# Shaping a minibinder for a DUF4440 protein

The target is a DUF4440 domain-containing protein from Pseudomonadaceae: MRILLLLLISLSLGACGPSSPDARLNQALEQLQEGIESRDREQVTELLHPQFSAQDQYDNAWAERTLRLMFLQNQRIGVLVSSQTTTIDPAYPERAETTARVTLAGAERFLPNSAGQYDIRLFWLDEDGHWLLRDIDWQRVR

The starting design is a 77-residue minibinder: MSRPEMKNYLKGKLSEVRAEYERVKGNVSPERRADLEALMRDAEILTEDVEIMPPEDAKDLANGVAEFLDDLKRSMQ

Predicted structure:
């Protein structure tokens, strides 16, 4: 019974494989969140498009430095997604947008943690079966 | 403060942190030693980057690194 249940769970996860655009985009979103929470800079930067832009002014080099500083200042990082909507453009299926409200919480080894809440917009491009983050915009809520 | 001056300021703070590390490293766990060494390495990388970025971004980075180094030093005292 337990072995069969575990096999069924495995089959369900396999159904979320990279074959469908929606499934692959969900995997990219999970990779982004997991990379932040595990403080794995390469896991996050692997998702960045070569033409990545943040706030219409920051590039890949900025993202690398910002992630390094953020991970340096926070030894534990929590990501809580309170809402998320993702849409693949029906006319241009290589384009997608995610809008989300996110709470970032860090536990620094040296300082009390303070949580920040953000409205985030992610613009994705599908490059040969790999969703890459082309743009990110955010606005602090609270 | 110019970017070379910011870098020198951060190098001074990093040197103070390294001195504290040498003082305590025999009395902390191997895991804590590895963590401290990784933190100092990351701070050094960011310190070196201060000179190659736009002045406004350099100031923000330098302030963040300086604050971290002060806190890291206190954590070892």
């Amino acid at each position: 019974m337990r072995i069969l249940l575990l096999l069924l769970i495995s089959l369900s996860l396999g159904a979320c494989g990279p074959s469908s655009p929606d499934a692959r985009l969900n995997q990219a979103l999970e990779q982004l969140q997991e990379g932040i929470e595990s403080r794995d800079r390469e896991q996050v930067t692997e998702l960045l498009h070569p033409q990545f832009s943040a706030q219409d002014q920051y590039d890949n080099a900025w993202a690398e430095r910002t992630l390094r500083l953020m991970f340096l200042q926070n030894q534990r990082i929590g990501v809580l997604v309170s809402s998320q909507t993702t849409t693949i453009d029906p006319a241009y299926p290589e384009r997608a947008e995610t809008t989300a409200r996110v709470t970032l919480a860090g536990a620094e080894r040296f300082l009390p943690n303070s949580a920040g809440q953000y409205d985030i917009r992610l613009f994705w491009l599908d490059e040969d079966g790999h969703w890459l983050l082309r743009d990110i915009d955010w606005q602090r809520v609270r | 403060m110019s970017r070379p001056e910011m870098k020198n300021y951060l190098k001074g703070k990093l040197s103070e942190v390294r001195a504290e590390y040498e003082r305590v490293k025999g009395n902390v766990s191997p895991e804590r030693r590895a963590d401290l060494e990784a933190l100092m390495r990351d701070a050094e990388i960011l310190t070196e980057d201060v000179e190659i970025m736009p002045p406004e971004d350099a100031k923000d980075l330098a302030n963040g690194v300086a604050e971290f180094l002060d806190d890291l030093k206190r954590s070892m005292q």

The site centres on a target helix where charged Arg65 and Arg68 lie beside hydrophobic Leu69 and Leu72, with Trp62 and Gln73 at either end. The binder meets it mainly with its second and third helices. All structures and binding outcomes here are predictions from modelled complexes, not measurements.

## Mutant 1

In helix 3, binder Phe68 rests against target Leu72 and Phe110. What happens with methionine in place of Phe68?

Result: The mutant ranks worse than the starting design, and its position on the target is uncertain. A flexible chain may fill this hydrophobic space less well than a flat ring.

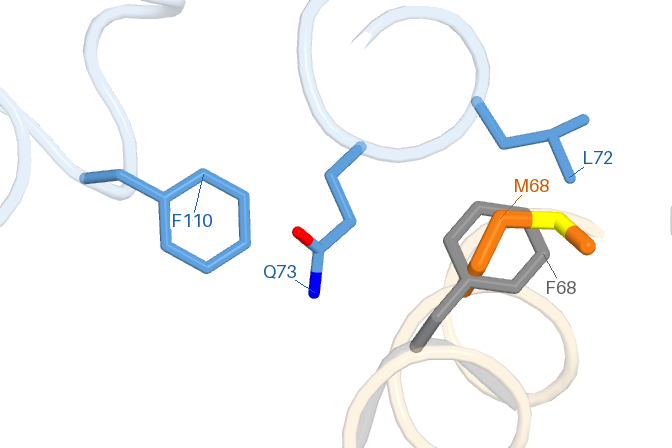
Methionine (orange) in place of binder Phe68 (gray), with target Leu72, Gln73 and Phe110 in blue. In every panel, a dashed line is a polar contact in that particular model; the discussion ignores those that don't recur across predictions.

## Mutant 2

Binder Leu46, in helix 2, nestles among target Arg65, Arg68 and Leu69. How does phenylalanine in place of Leu46 fare?

Result: Predicted binding is reduced. No reliable arrangement emerges, but the rigid ring may be too bulky for the space leucine occupies.

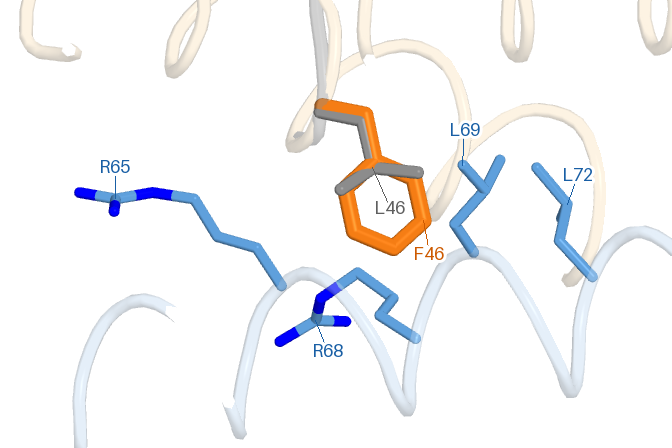
Phenylalanine in place of binder Leu46, overlaid on the earlier pose beside target Arg65, Arg68 and Leu69.

## Mutant 3

Next door, binder Ile45 leans on target Arg68. Does valine in place of Ile45 make a difference?

Result: Predicted binding is essentially unchanged, and the starting design stays. Valine still reaches target Arg68, so isoleucine's extra carbon appears to add little.

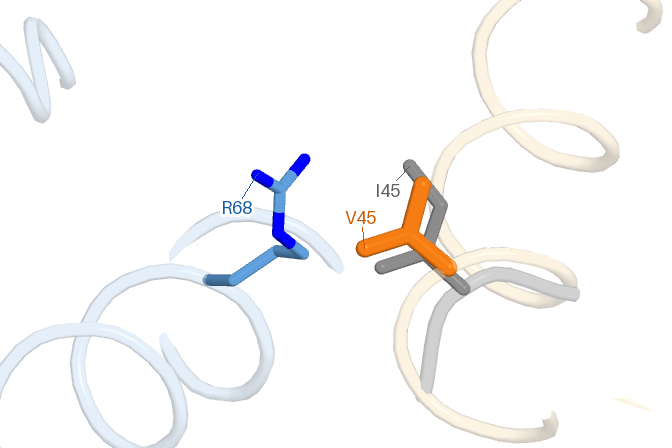
Valine in place of binder Ile45, with target Arg68.

## Mutant 4

Consider again binder Leu46, surrounded by target Arg65, Arg68 and Leu69. What about tryptophan in place of Leu46?

Result: It underperforms in silico and cannot be placed with confidence. Both aromatic replacements fall short, suggesting that size and shape matter here beyond hydrophobicity.

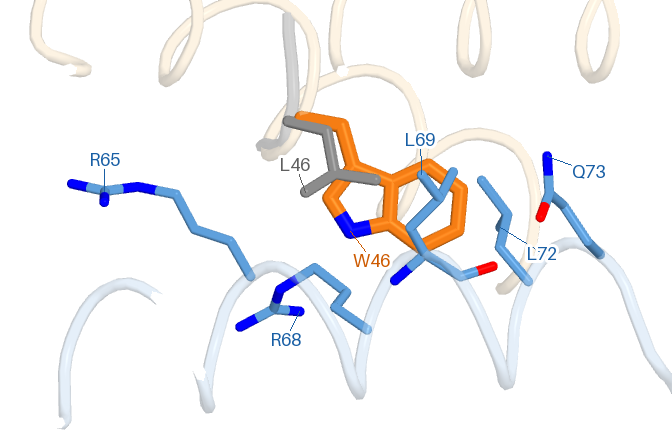
Tryptophan in place of binder Leu46, overlaid on the earlier pose beside target Arg65, Arg68, Leu69 and Leu72.

## Mutant 5

Binder Asp42, in helix 2, lies against target Arg68 and forms a salt bridge with it. What follows from leucine in place of Asp42?

Result: The modelled interaction gets weaker, and its geometry is unresolved. Leucine has a similar shape but no charge, so the missing salt bridge is the likely cost.

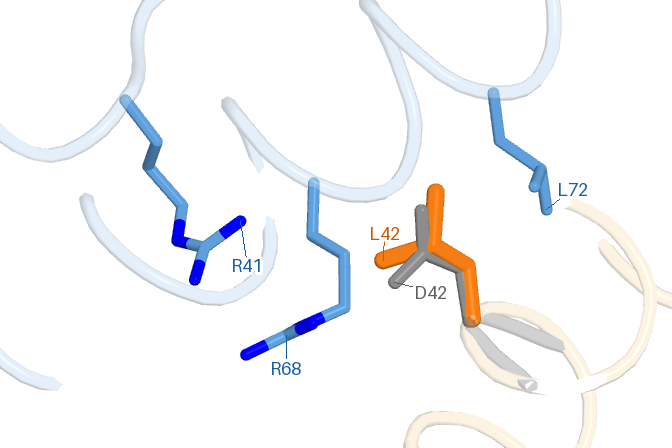
Leucine in place of binder Asp42, overlaid on the earlier pose beside target Arg41, Arg68 and Leu72.

## Mutant 6

Binder Leu39 and Ile45 in helix 2 and Leu61 in helix 3 touch target Leu72, Arg68 and Leu69, respectively. What if we combine alanine in place of Leu39, serine in place of Ile45 and tyrosine in place of Leu61?

Result: The combination ranks worse and yields no dependable complex. The smaller side chains may give up hydrophobic contact, or tyrosine may crowd the interface; their effects cannot be separated.

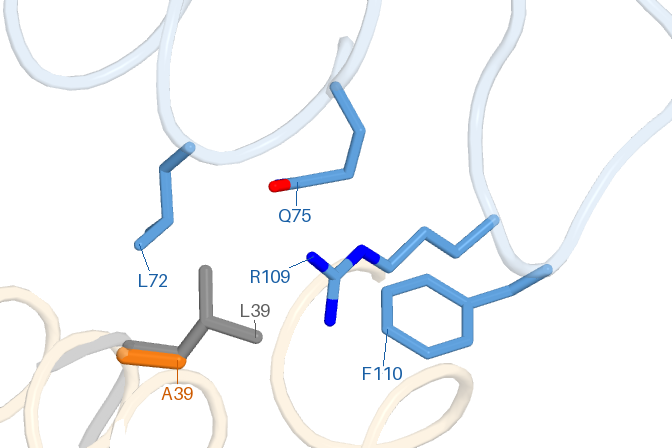
Alanine in place of binder Leu39, overlaid on the earlier pose beside target Leu72, Gln75, Arg109 and Phe110.

## Mutant 7

Return to binder Phe68, against target Leu72 and Phe110. How does tryptophan in place of Phe68 compare?

Result: This mutation is predicted to diminish binding, and the binder's placement is unclear. Since methionine also falls short, phenylalanine's particular shape seems to suit this spot.

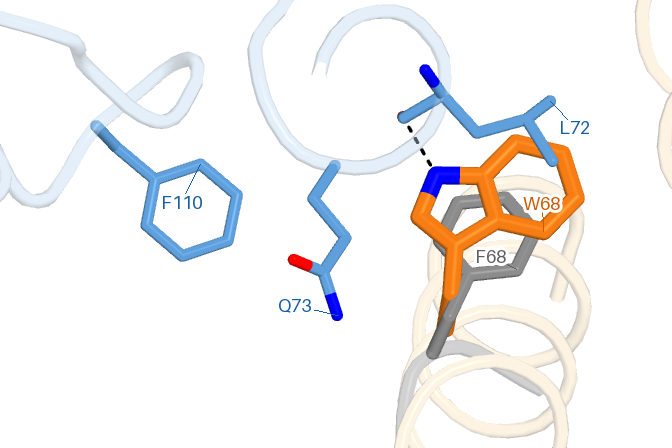
Tryptophan in place of binder Phe68, with target Leu72, Gln73 and Phe110.

## Mutant 8

From the loop between helices 2 and 3, binder Met53 touches target Arg65. What does phenylalanine in place of Met53 do?

Result: Predicted binding is reduced, with no trustworthy structure to inspect. Methionine may bend along the arginine in a way that a ring cannot.

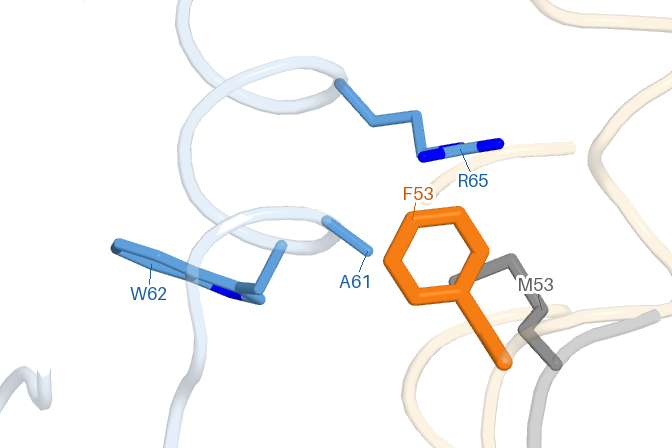
Phenylalanine in place of binder Met53, with target Ala61, Trp62 and Arg65.

## Mutant 9

In helix 2, binder Leu39 meets target Leu72. What would you expect from lysine in place of Leu39?

Result: The mutant ranks better and becomes the best design so far. Lysine keeps the contact with target Leu72, presumably through its hydrocarbon stem, but that alone does not explain the gain.

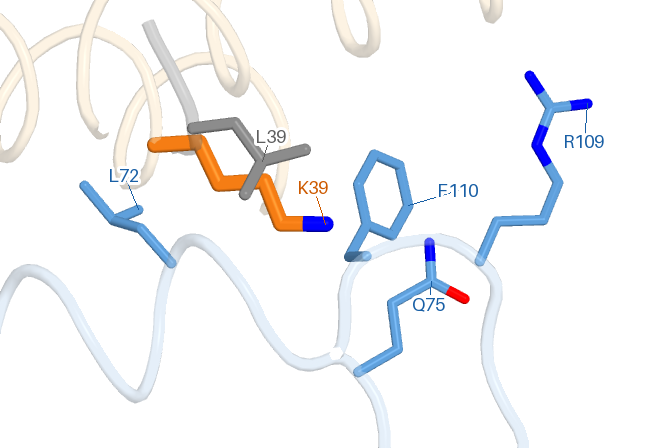
Lysine in place of binder Leu39, with target Leu72, Gln75, Arg109 and Phe110.

## Mutant 10

One helical turn along, binder Ala43 only grazes target Leu72. What happens with tyrosine in place of Ala43?

Result: Predicted binding is greatly improved, and Tyr43 joins Lys39 in the best design so far. Its ring settles against target Leu72, and the binder shifts. Binder Asp49 regains a salt bridge to target Arg65 seen in the starting design, while binder Ile52 and Asp57 reach target Arg65 and Leu69, respectively.

Binder Gly64 loses a backbone hydrogen bond to target Gln73, and binder Phe68 leaves target Leu72. The ring's packing and the new seating probably outweigh those losses.

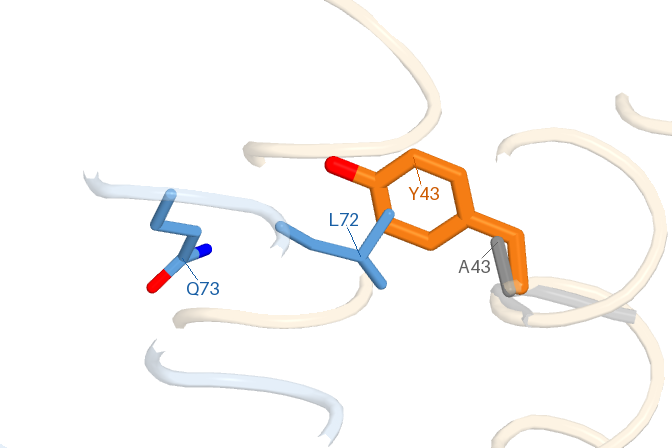
Tyrosine in place of binder Ala43, with target Leu72 and Gln73.

## Mutant 11

Binder Asp42 pairs with target Arg68 and, like binder Tyr43, touches target Leu72. In helix 3, binder Asp60 makes a salt bridge to target Arg109 and a backbone hydrogen bond to target Gln73. What comes of glutamate in place of Asp42, alanine in place of Tyr43 and glutamate in place of Asp60?

Result: The mutant ranks far worse than the best design so far. Binder Glu42 bridges target Arg41 and Arg68, but binder Ala43 scarcely reaches target Leu72, and binder Glu60 has no steady partner. The binder shifts, trading contacts made by its Ile52 and Asp57 for ones by Met53 and Phe68. Losses at positions 43 and 60 may contribute, though no mutation is isolated.

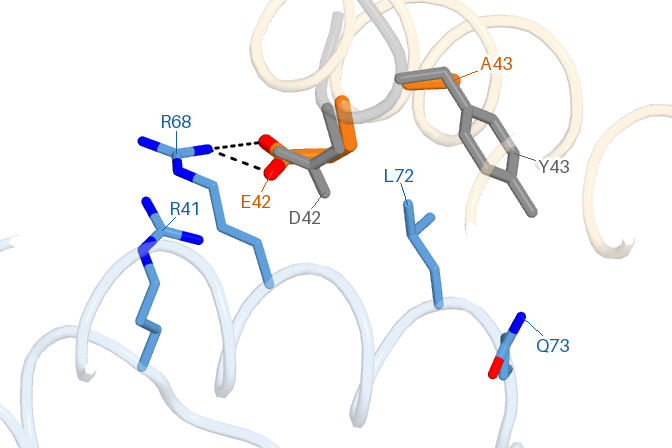
Glutamate in place of binder Asp42 and alanine in place of Tyr43, with target Arg41, Arg68, Leu72 and Gln73.

## Mutant 12

Along helix 2, binder Ile45 touches target Arg68, binder Leu46 sits among target Arg65, Arg68 and Leu69, and binder Asp49 pairs with target Arg65. How do tryptophan in place of Ile45, tryptophan in place of Leu46 and glutamine in place of Asp49 fare together?

Result: The modelled interaction gets much weaker, with no clear binding arrangement. Tryptophan at position 46 is already unfavorable alone in the starting design; further bulk and a lost charge may compound the problem.

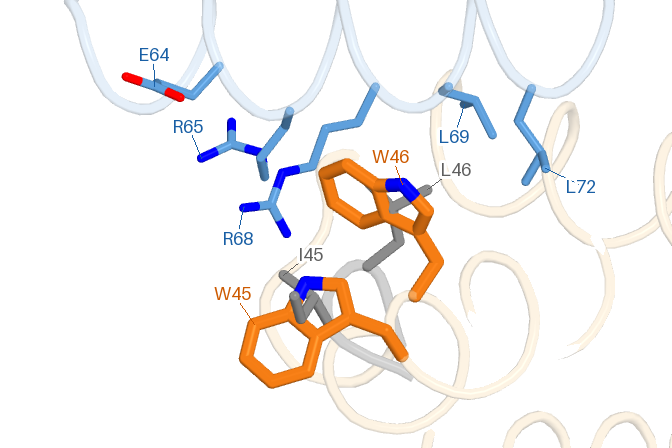
Tryptophan in place of both binder Ile45 and Leu46, with target Glu64, Arg65, Arg68 and Leu69.

## Mutant 13

Binder Asp42 contacts target Arg68 and Leu72, binder Met53 now just brushes target Arg65, and binder Asp57, in helix 3, rests on target Leu69. What about tryptophan in place of Asp42, aspartate in place of Met53 and tyrosine in place of Asp57?

Result: This mutant underperforms by a wide margin in silico, and its contacts cannot be assigned. Losing the salt bridge to target Arg68 is one plausible cause, as in mutant 5, but the other mutations may share the blame.

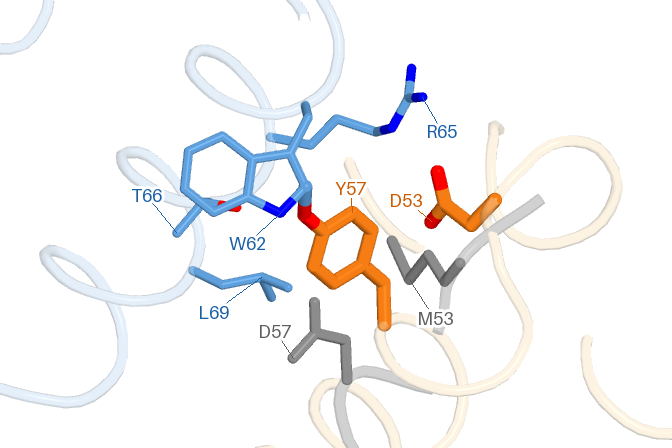
Tyrosine in place of binder Asp57 and aspartate in place of Met53, with target Trp62, Arg65, Thr66 and Leu69.

## Mutant 14

Binder Asp49 lies against target Arg65, their opposite charges paired. What does threonine in place of Asp49 do?

Result: Predicted binding is sharply reduced. Threonine makes only glancing contact with target Arg65, which suggests that this seating of the binder depends on the salt bridge.

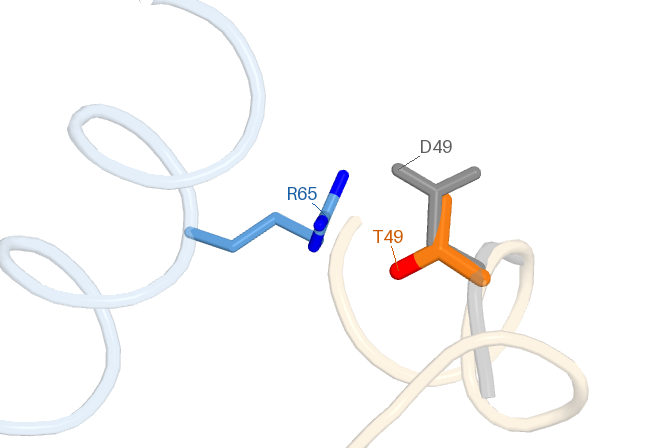
Threonine in place of binder Asp49, with target Arg65.

## Mutant 15

Binder Lys7, in helix 1, has no lasting target contact. Binder Asp42 pairs with target Arg68 and touches target Leu72, while binder Ile45 flanks the same arginine. What follows from phenylalanine in place of Lys7, arginine in place of Asp42 and glutamate in place of Ile45?

Result: The set is predicted to diminish binding greatly, leaving the binder's position in doubt. Arginine at position 42 could repel target Arg68, although its effect is not tested alone.

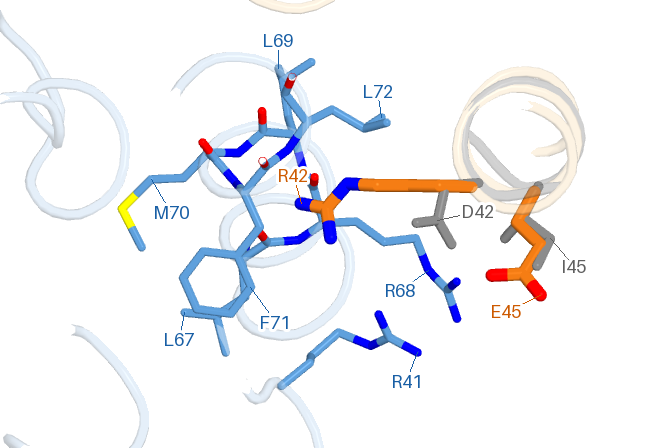
Arginine in place of binder Asp42 and glutamate in place of Ile45, overlaid on the earlier pose beside target Arg41, Arg68 and Leu72.

## Mutant 16

Binder Tyr43 and Asp57 touch target Leu72 and Leu69, respectively, while binder Asp60 engages target Gln73 and Arg109. What happens with alanine in place of Tyr43, glutamate in place of Asp57 and phenylalanine in place of Asp60?

Result: The mutant outperforms the best design so far in silico, and all its mutations are kept. Binder Glu57 lies against target Trp62 and forms a salt bridge with target Arg65, whereas binder Ala43 and Phe60 only skim target Leu72 and Leu69, respectively.

The binder shifts: its Met53 and Leu61 meet target Arg65 as its Asp49 and Ile52 let go, and its Leu61 also reaches target Leu69. The longer glutamate may take over the role of binder Asp49, but the gain belongs to the combination.

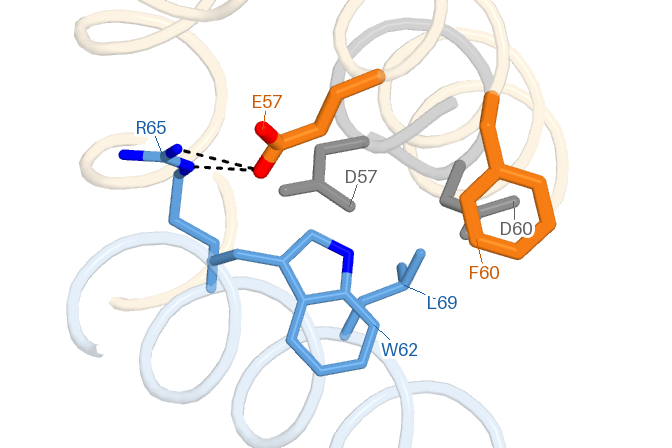
Phenylalanine in place of binder Asp60 and glutamate in place of Asp57, with the old binder overlaid on the new pose beside target Trp62, Arg65 and Leu69.

## What this target wants

The best design overall is mutant 16: MSRPEMKNYLKGKLSEVRAEYERVKGNVSPERRADLEAKMRDAEILTEDVEIMPPEEAKFLANGVAEFLDDLKRSMQ

It ranks far better than the start, differing from it at binder Lys39, Glu57 and Phe60, and its interface is modelled with confidence.

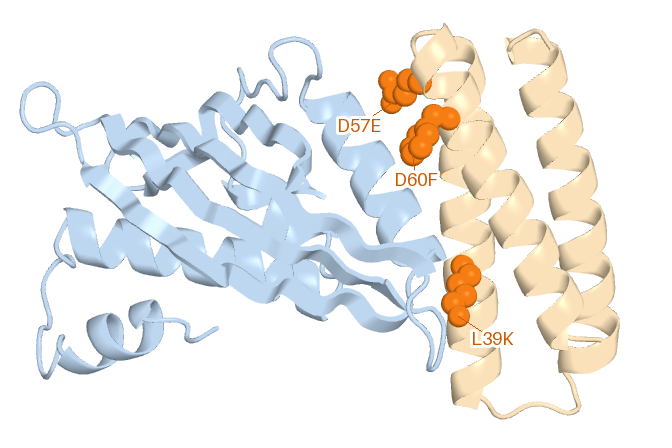
The whole final complex, with the target pale blue, the binder pale orange and side chains that differ from the start as orange spheres.

The predictions favor acidic partners for the target's central arginines: binder Asp42 for target Arg68 and, depending on the seating, binder Asp49 or Glu57 for target Arg65.

Around these charges, they favor well-fitted hydrophobic side chains on the binder: leucine at 46 and 61, isoleucine or valine at 45, flexible methionine at 53 and phenylalanine at 68. Beside target Leu72, lysine ranks above leucine at binder position 39, while tyrosine at 43 helps greatly in one setting yet is dispensable in another.

The predictions argue against aromatic bulk at binder positions 46 and 53, methionine or tryptophan at 68, and removing either arginine's acidic partner without supplying another.